# Minibinder variants against a Mucorales MPN domain-containing protein

The binder covers a surface formed by two stretches of an MPN domain-containing protein from Mucorales: a helix bearing both hydrophobic and polar side chains, and a helix end and loop near the C-terminus of the sequence shown.

Target sequence, possibly one domain of the protein: MTIQVGPRAFALPLLHAAKHPEALVCGVLLGQVHADGSLDVKTGIPFFHHWTSMSPMLEIALQQAELAAKQLDLKVIGWYQANARNKDNALHENAVRVANVIKKNSGDAIVFMVNNDKMGQLHDIKDGSVISPYIFRENQWRGVKQAFSKDSEVVLSYEETYPKVRGMFSSGSYNRLVDFDEHLEDVSLSWLEYCRST

Starting design, 85 residues: SDDEDLENKKLYEALVYLIETFFNVLKKMKMSNKELEKFLEEFIEEFKVFMDRYKDVNSEEIKELMSQFLTLLKDMLEDVKKKNQ

A model of the two together, with the target as the first chain:
Amino acid sequence: MTIQVGPRAFALPLLHAAKHPEALVCGVLLGQVHADGSLDVKTGIPFFHHWTSMSPMLEIALQQAELAAKQLDLKVIGWYQANARNKDNALHENAVRVANVIKKNSGDAIVFMVNNDKMGQLHDIKDGSVISPYIFRENQWRGVKQAFSKDSEVVLSYEETYPKVRGMFSSGSYNRLVDFDEHLEDVSLSWLEYCRST
Amino acid sequence: SDDEDLENKKLYEALVYLIETFFNVLKKMKMSNKELEKFLEEFIEEFKVFMDRYKDVNSEEIKELMSQFLTLLKDMLEDVKKKNQ
């Protein structure tokens, strides 16, 4: 089983964290679950730049994301999160609970945890170590060894992903990212535009 | 103006979508009465913040829809509270 990660799915957690560098950020990943157990992680939707548990607004955001994904012929198949504290890169139980709901709804799921202490390297990014993916195996969420390398269970599907990320950060494009929190403050802002773009 | 009419249309659509999604979540989650009470209390507080953000909207239709939905939410919460006593 190999999990393929597109450049927009890889970039989104980093853009979101860069826009809100001292806040917790979170959102969902969209893609396809194939009958052979493989995942194709194509894009995502940014939700919050504050922590929330299984709150009403999280449930509403998940339902709206499912509807948006369906319009793209995709499913919600993952969760991403950057914790608020620079050295806290751990997959905590609050994220596990959301990931479990996504897995139950879609049959499979992946989690991307942002390694906050590596965010300073994005202008010169040359490997995927800024993100730690977790997959559900043997009845638990497990980290992936050498994630995004050629030998990994989780790989990048696009050869030029790192140059693309460097370009996004040098151009400041993360400042234009809109999440669900921002949409609720100004409904004219589209938190679904990122997943609809190619 | 045309810009104000477009902004009102976007707000109306967002409000309708929020209301529809709220009811879909209620159907999907199958909460206990105790869970539903907490869910309604928290959602009412969040919806009041949304209403306050848009209190000066120049559309009686939108003001009426927000007020009617809040009333419905409060009625639902009171019914759930009676069942939990």

All structures and outcomes here come from computation, with no laboratory measurement behind them. Each candidate is made from, and compared with, the working design, which is the best so far.

1. Val25Lys with Arg53Asn gives a far poorer predicted binder. In the starting design, Val25 on helix 1 rests against target Glu59, Ile60 and Gln63, while Arg53 on helix 2 meets target Glu185. The candidate cannot be placed reliably on the target. Burying a charge beside Ile60 may be costly, but either edit could be responsible.

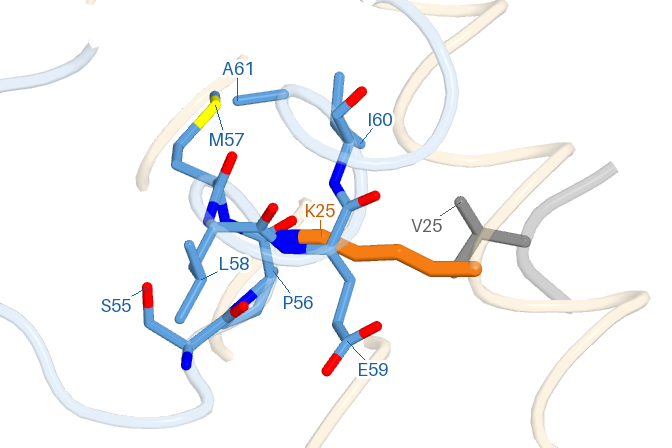
Val25Lys laid onto the earlier pose near target Glu59 and Ile60, with the old side chain gray, the new one orange and target residues blue. Only one of the repeated predictions is pictured each time, with dashes for its possible hydrogen bonds; only those that persist from model to model count as bonds in the text.

2. Tyr17Asp and Met29Lys together make a far better predicted binder. Tyr17 lies against target Gln64 and Leu67, whereas aspartate only grazes Gln64. In the binder's loop, Lys29 keeps methionine's contact with target Glu59 and adds a salt bridge. That charge pairing plausibly helps, although neither edit is tested alone. Both enter the working design.

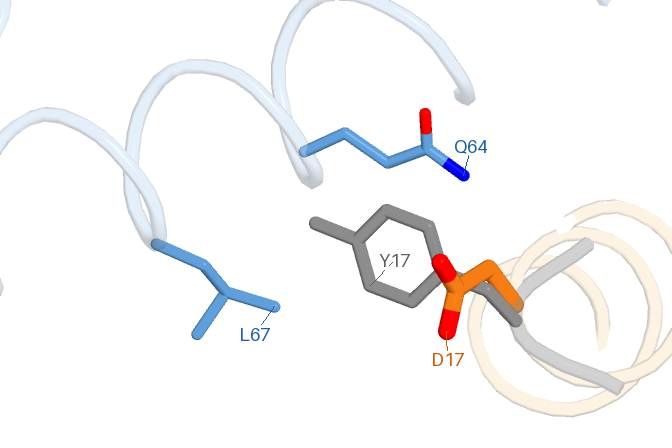
Tyr17Asp beside target Gln64 and Leu67.

3. With Thr21Met, the candidate is a far poorer predicted binder. Threonine fits among target Ile60, Gln63 and Gln64 and hydrogen-bonds to Gln64. Methionine is longer and has no hydroxyl, so it may fit this spot badly, but there is no dependable pose to confirm it.

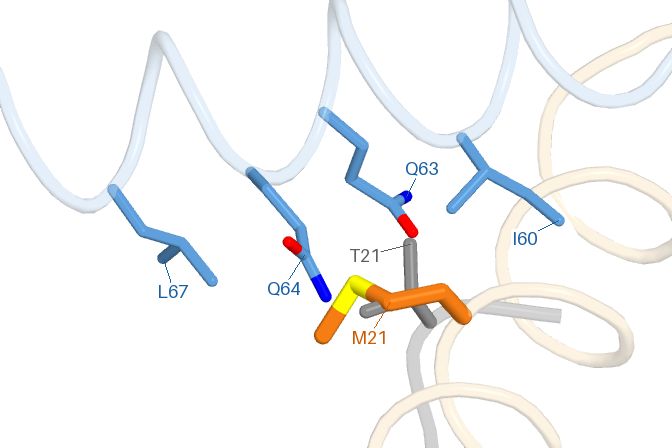
Thr21Met with target Ile60, Gln63, Gln64 and Leu67.

4. Leu18Tyr leaves predicted binding about the same. Leucine touches target Ile60, and tyrosine reaches Met57 as well. There seems to be room for a ring here, without a clear benefit, and the working design keeps leucine.

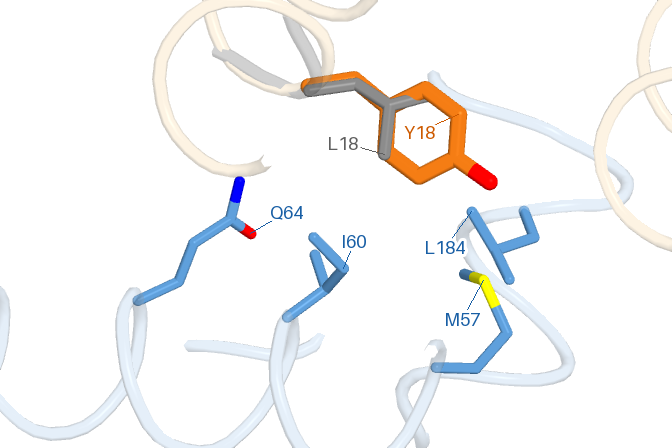
Leu18Tyr near target Met57 and Ile60.

5. Phe39Ile produces a much poorer predicted binder. The phenylalanine on helix 2 covers target Pro56 and Glu59, while the candidate's placement is uncertain. Aromatic rings stack well against proline, and the shorter, branched isoleucine probably cannot supply that flat face.

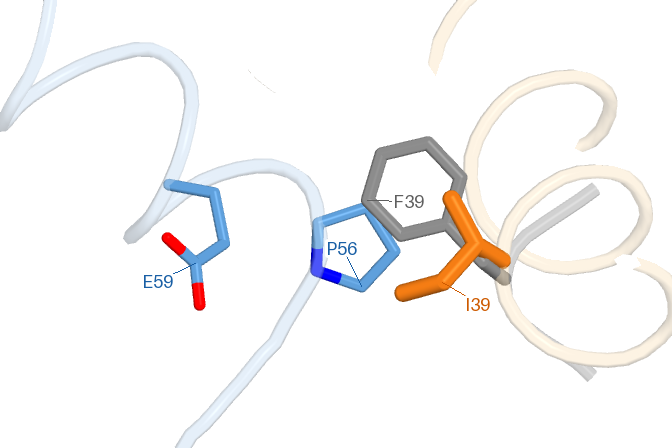
Phe39Ile laid onto the earlier pose beside target Pro56 and Glu59.

6. Combining Phe39Ser with Phe50Tyr yields a far poorer predicted binder. Serine hardly reaches target Pro56, and the ring at binder position 50 moves from target Val187 to Leu184. Binder Tyr54 loses its hold on Val187, and binder Lys28 its salt bridge to target Glu66. Removing the Phe39 ring is a likely cause, given candidate 5, but Tyr50 may contribute.

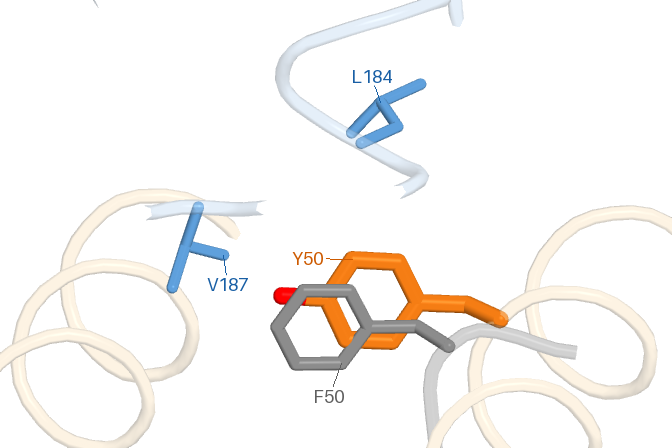
Phe50Tyr with target Leu184 and Val187.

7. The Asn24Gln candidate is a far better predicted binder. Asparagine only brushes target Gln63 in the working design. Glutamine, one methylene longer, lies against it and forms a hydrogen bond, and binder Val25 regains contact with it too. The added reach appears to let the two amides pair. Gln24 is carried forward.

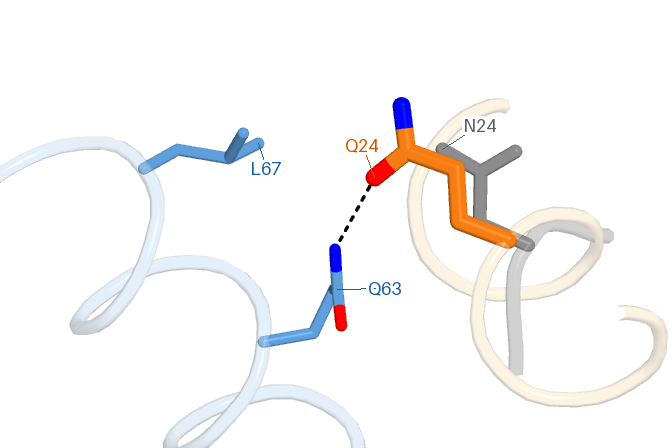
Asn24Gln near target Gln63 and Leu67.

8. Glu7Phe makes a better predicted binder. Glutamate has no lasting target contact, but phenylalanine settles against target Val187, which binder Phe50 also touches in this model. The edit probably helps by covering more of this hydrophobic loop residue, and perhaps by removing a negative charge near target Asp186. Phe7 joins the working design.

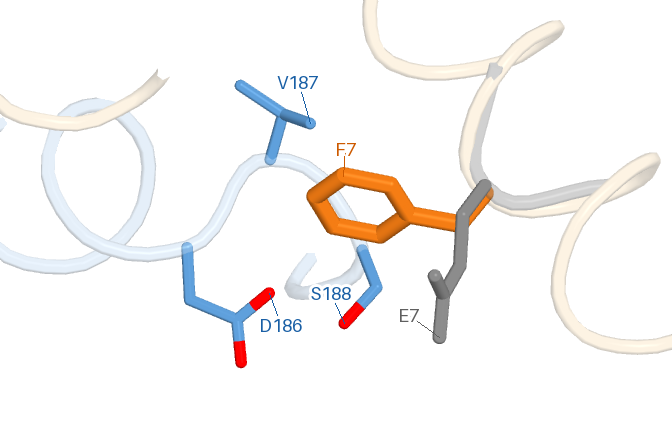
Glu7Phe beside target Asp186, Val187 and Ser188.

9. Leu18His results in a much poorer predicted binder. Leucine now contacts target Met57 and Ile60. Histidine leaves both for target Leu184, and binder Val25 also loses Ile60. Since tyrosine is tolerated here, histidine's polarity is a likelier problem than its bulk.

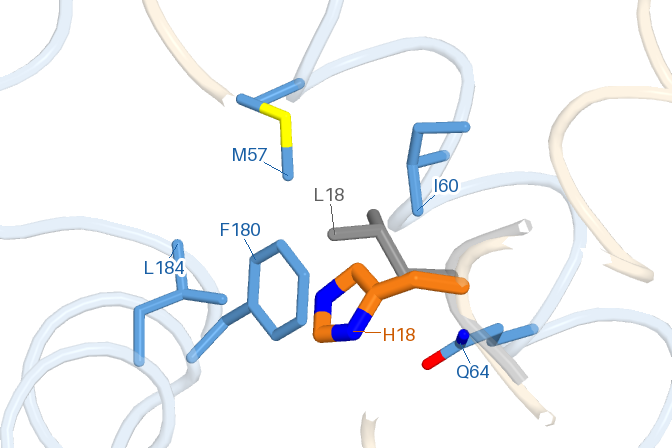
Leu18His among target Met57, Ile60 and Leu184.

10. A candidate carrying Val25Ile and Glu46Gly is a far poorer predicted binder. Ile25 retains target Glu59 and Ile60 but loses Gln63, and Gly46 keeps little of glutamate's contact with target Met57. Binder Leu18 loses Met57 too, and binder Gln24 no longer rests against Gln63. Glycine may loosen helix 2, or isoleucine may crowd its neighbours; the effects cannot be separated.

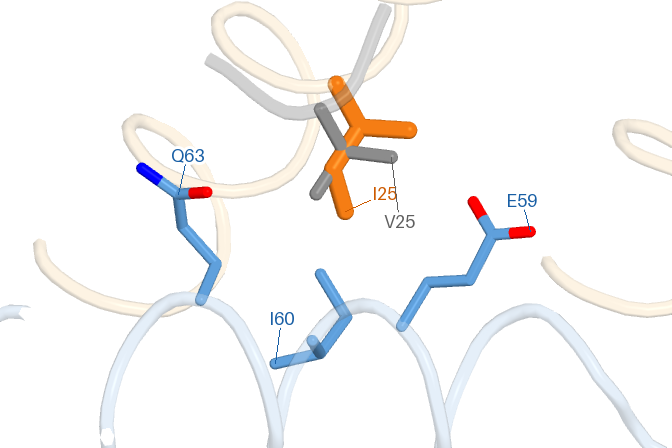
Val25Ile with target Glu59, Ile60 and Gln63.

11. Ala14Leu plus Leu18Val gives a much poorer predicted binder. Leu14 adds target Leu184 to alanine's contact with Val187, but Val18 loses target Met57 and only skims Ile60 and Gln64. Binder Val25 also comes off Ile60. Extra bulk at one position and less reach at the next may together unseat helix 1.

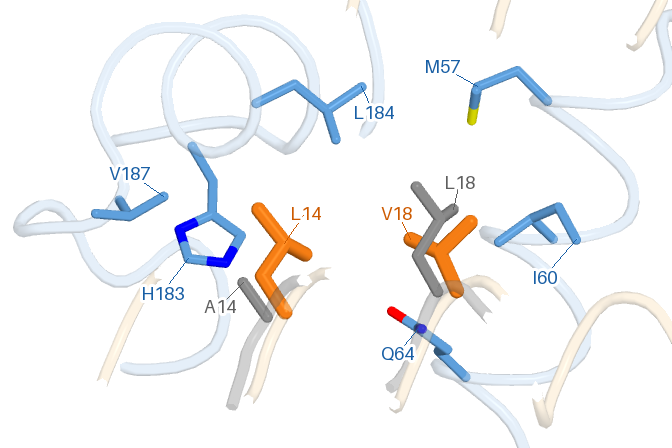
Ala14Leu and Leu18Val near target Met57, Ile60, Leu184 and Val187.

12. After Thr21Gly, the design is a poorer predicted binder. Glycine gives up threonine's hydrogen bond to target Gln64 and most of its contact with Ile60, Gln63 and Gln64. The bond from binder Gln24 to Gln63 also disappears, suggesting that threonine helps seat its neighbours.

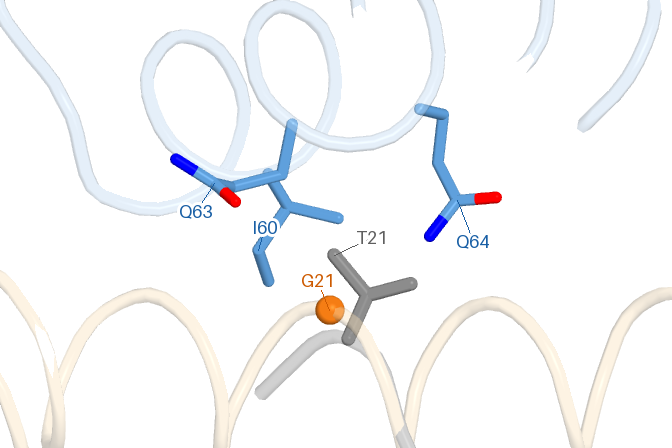
Thr21Gly facing target Ile60, Gln63 and Gln64.

13. Pairing Thr21Met with Val25Tyr makes a far poorer predicted binder. Met21 touches target Gln64 and Phe180 without threonine's hydrogen bond, while Tyr25 keeps valine's partners and adds hydrogen bonds to target Glu59 and Gln63. The binder shifts: its Lys10 gains a salt bridge to target Asp186, but its Phe7 and Leu11 leave Val187. The new bonds apparently cannot offset the disturbed fit, and methionine alone is already damaging in candidate 3.

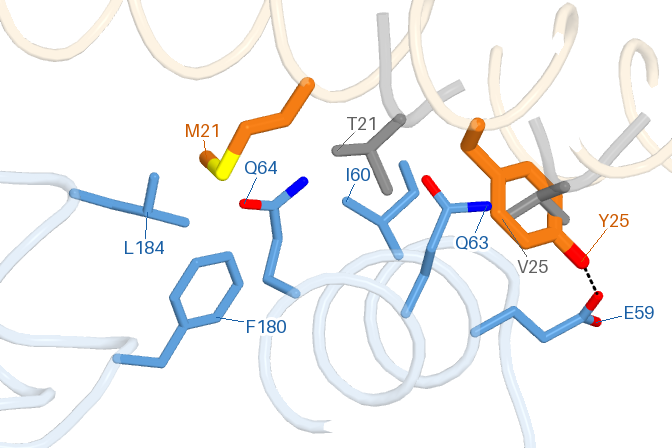
Thr21Met and Val25Tyr with target Glu59, Ile60, Gln63, Gln64 and Phe180.

14. Lys28Ala is an about equally good predicted binder. Lysine hydrogen-bonds to target Gln63 and forms a salt bridge with Glu66, whereas alanine makes no persistent contact. These bonds seem to add little, perhaps because water competes for them. The working design retains lysine.

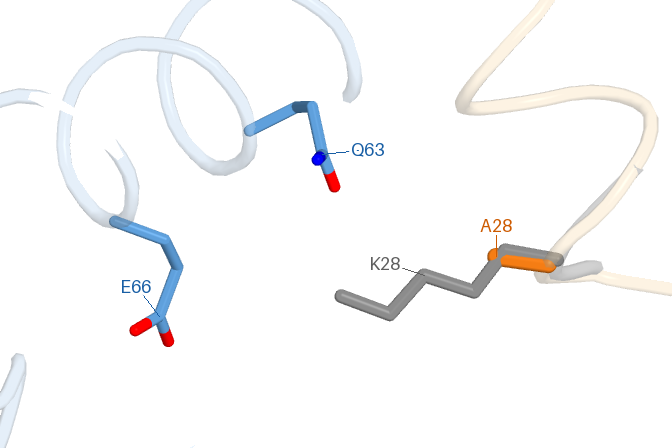
Lys28Ala beside target Gln63 and Glu66.

15. Lys28Arg with Lys29Pro yields a poorer predicted binder. Arg28 keeps the hydrogen bond to target Gln63 and switches its salt bridge from Glu66 to Glu59, while Pro29 loses lysine's hold on Glu59. Binder Leu18 and Val25 lose target Met57 and Ile60, respectively. Proline may reshape the loop as well as removing a charge, though arginine's share is unknown.

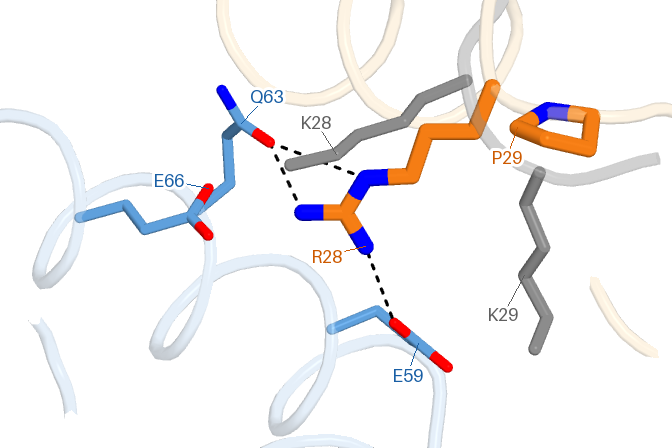
Lys28Arg and Lys29Pro near target Glu59, Gln63 and Glu66.

The best design overall is candidate 8, which carries Glu7Phe, Tyr17Asp, Asn24Gln and Met29Lys. It is a far better predicted binder than the start, and its interface is modelled with confidence.

Final sequence: SDDEDLFNKKLYEALVDLIETFFQVLKKKKMSNKELEKFLEEFIEEFKVFMDRYKDVNSEEIKELMSQFLTLLKDMLEDVKKKNQ

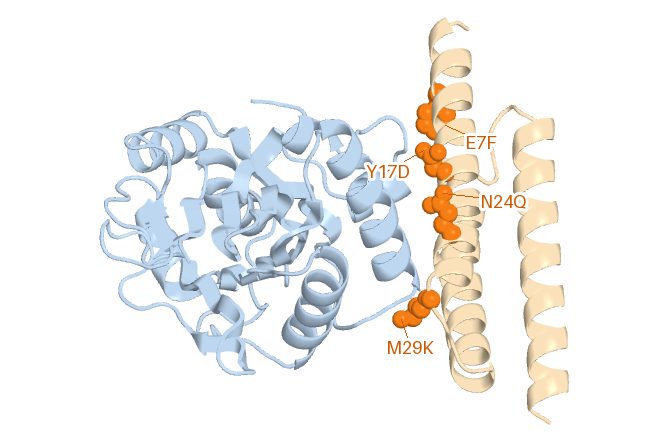
The final complex, with the target pale blue, the binder pale orange and side chains that differ from the start as orange spheres.

Against this target, the predictions favor hydrophobic cover in two places. Over target Pro56, Met57 and Ile60, they favor an aromatic ring at binder position 39, leucine or tyrosine at 18 and a compact valine at 25, alongside binder Phe43. Around target Val187, they favor phenylalanine at binder position 7, joining Leu11, Ala14, Phe50 and Tyr54, the last of which also hydrogen-bonds to the target's backbone.

The favored polar partners have the reach to meet their counterparts: binder Thr21 for target Gln64, binder Gln24 for target Gln63 and probably binder Lys29 for target Glu59. Binder Lys28 appears dispensable. The predictions argue against methionine or glycine at binder position 21, histidine at 18 and loss of the ring at 39. Larger residues at 25, valine at 18, proline at 29 and glycine at 46 also look unfavorable, though each is seen only alongside another edit.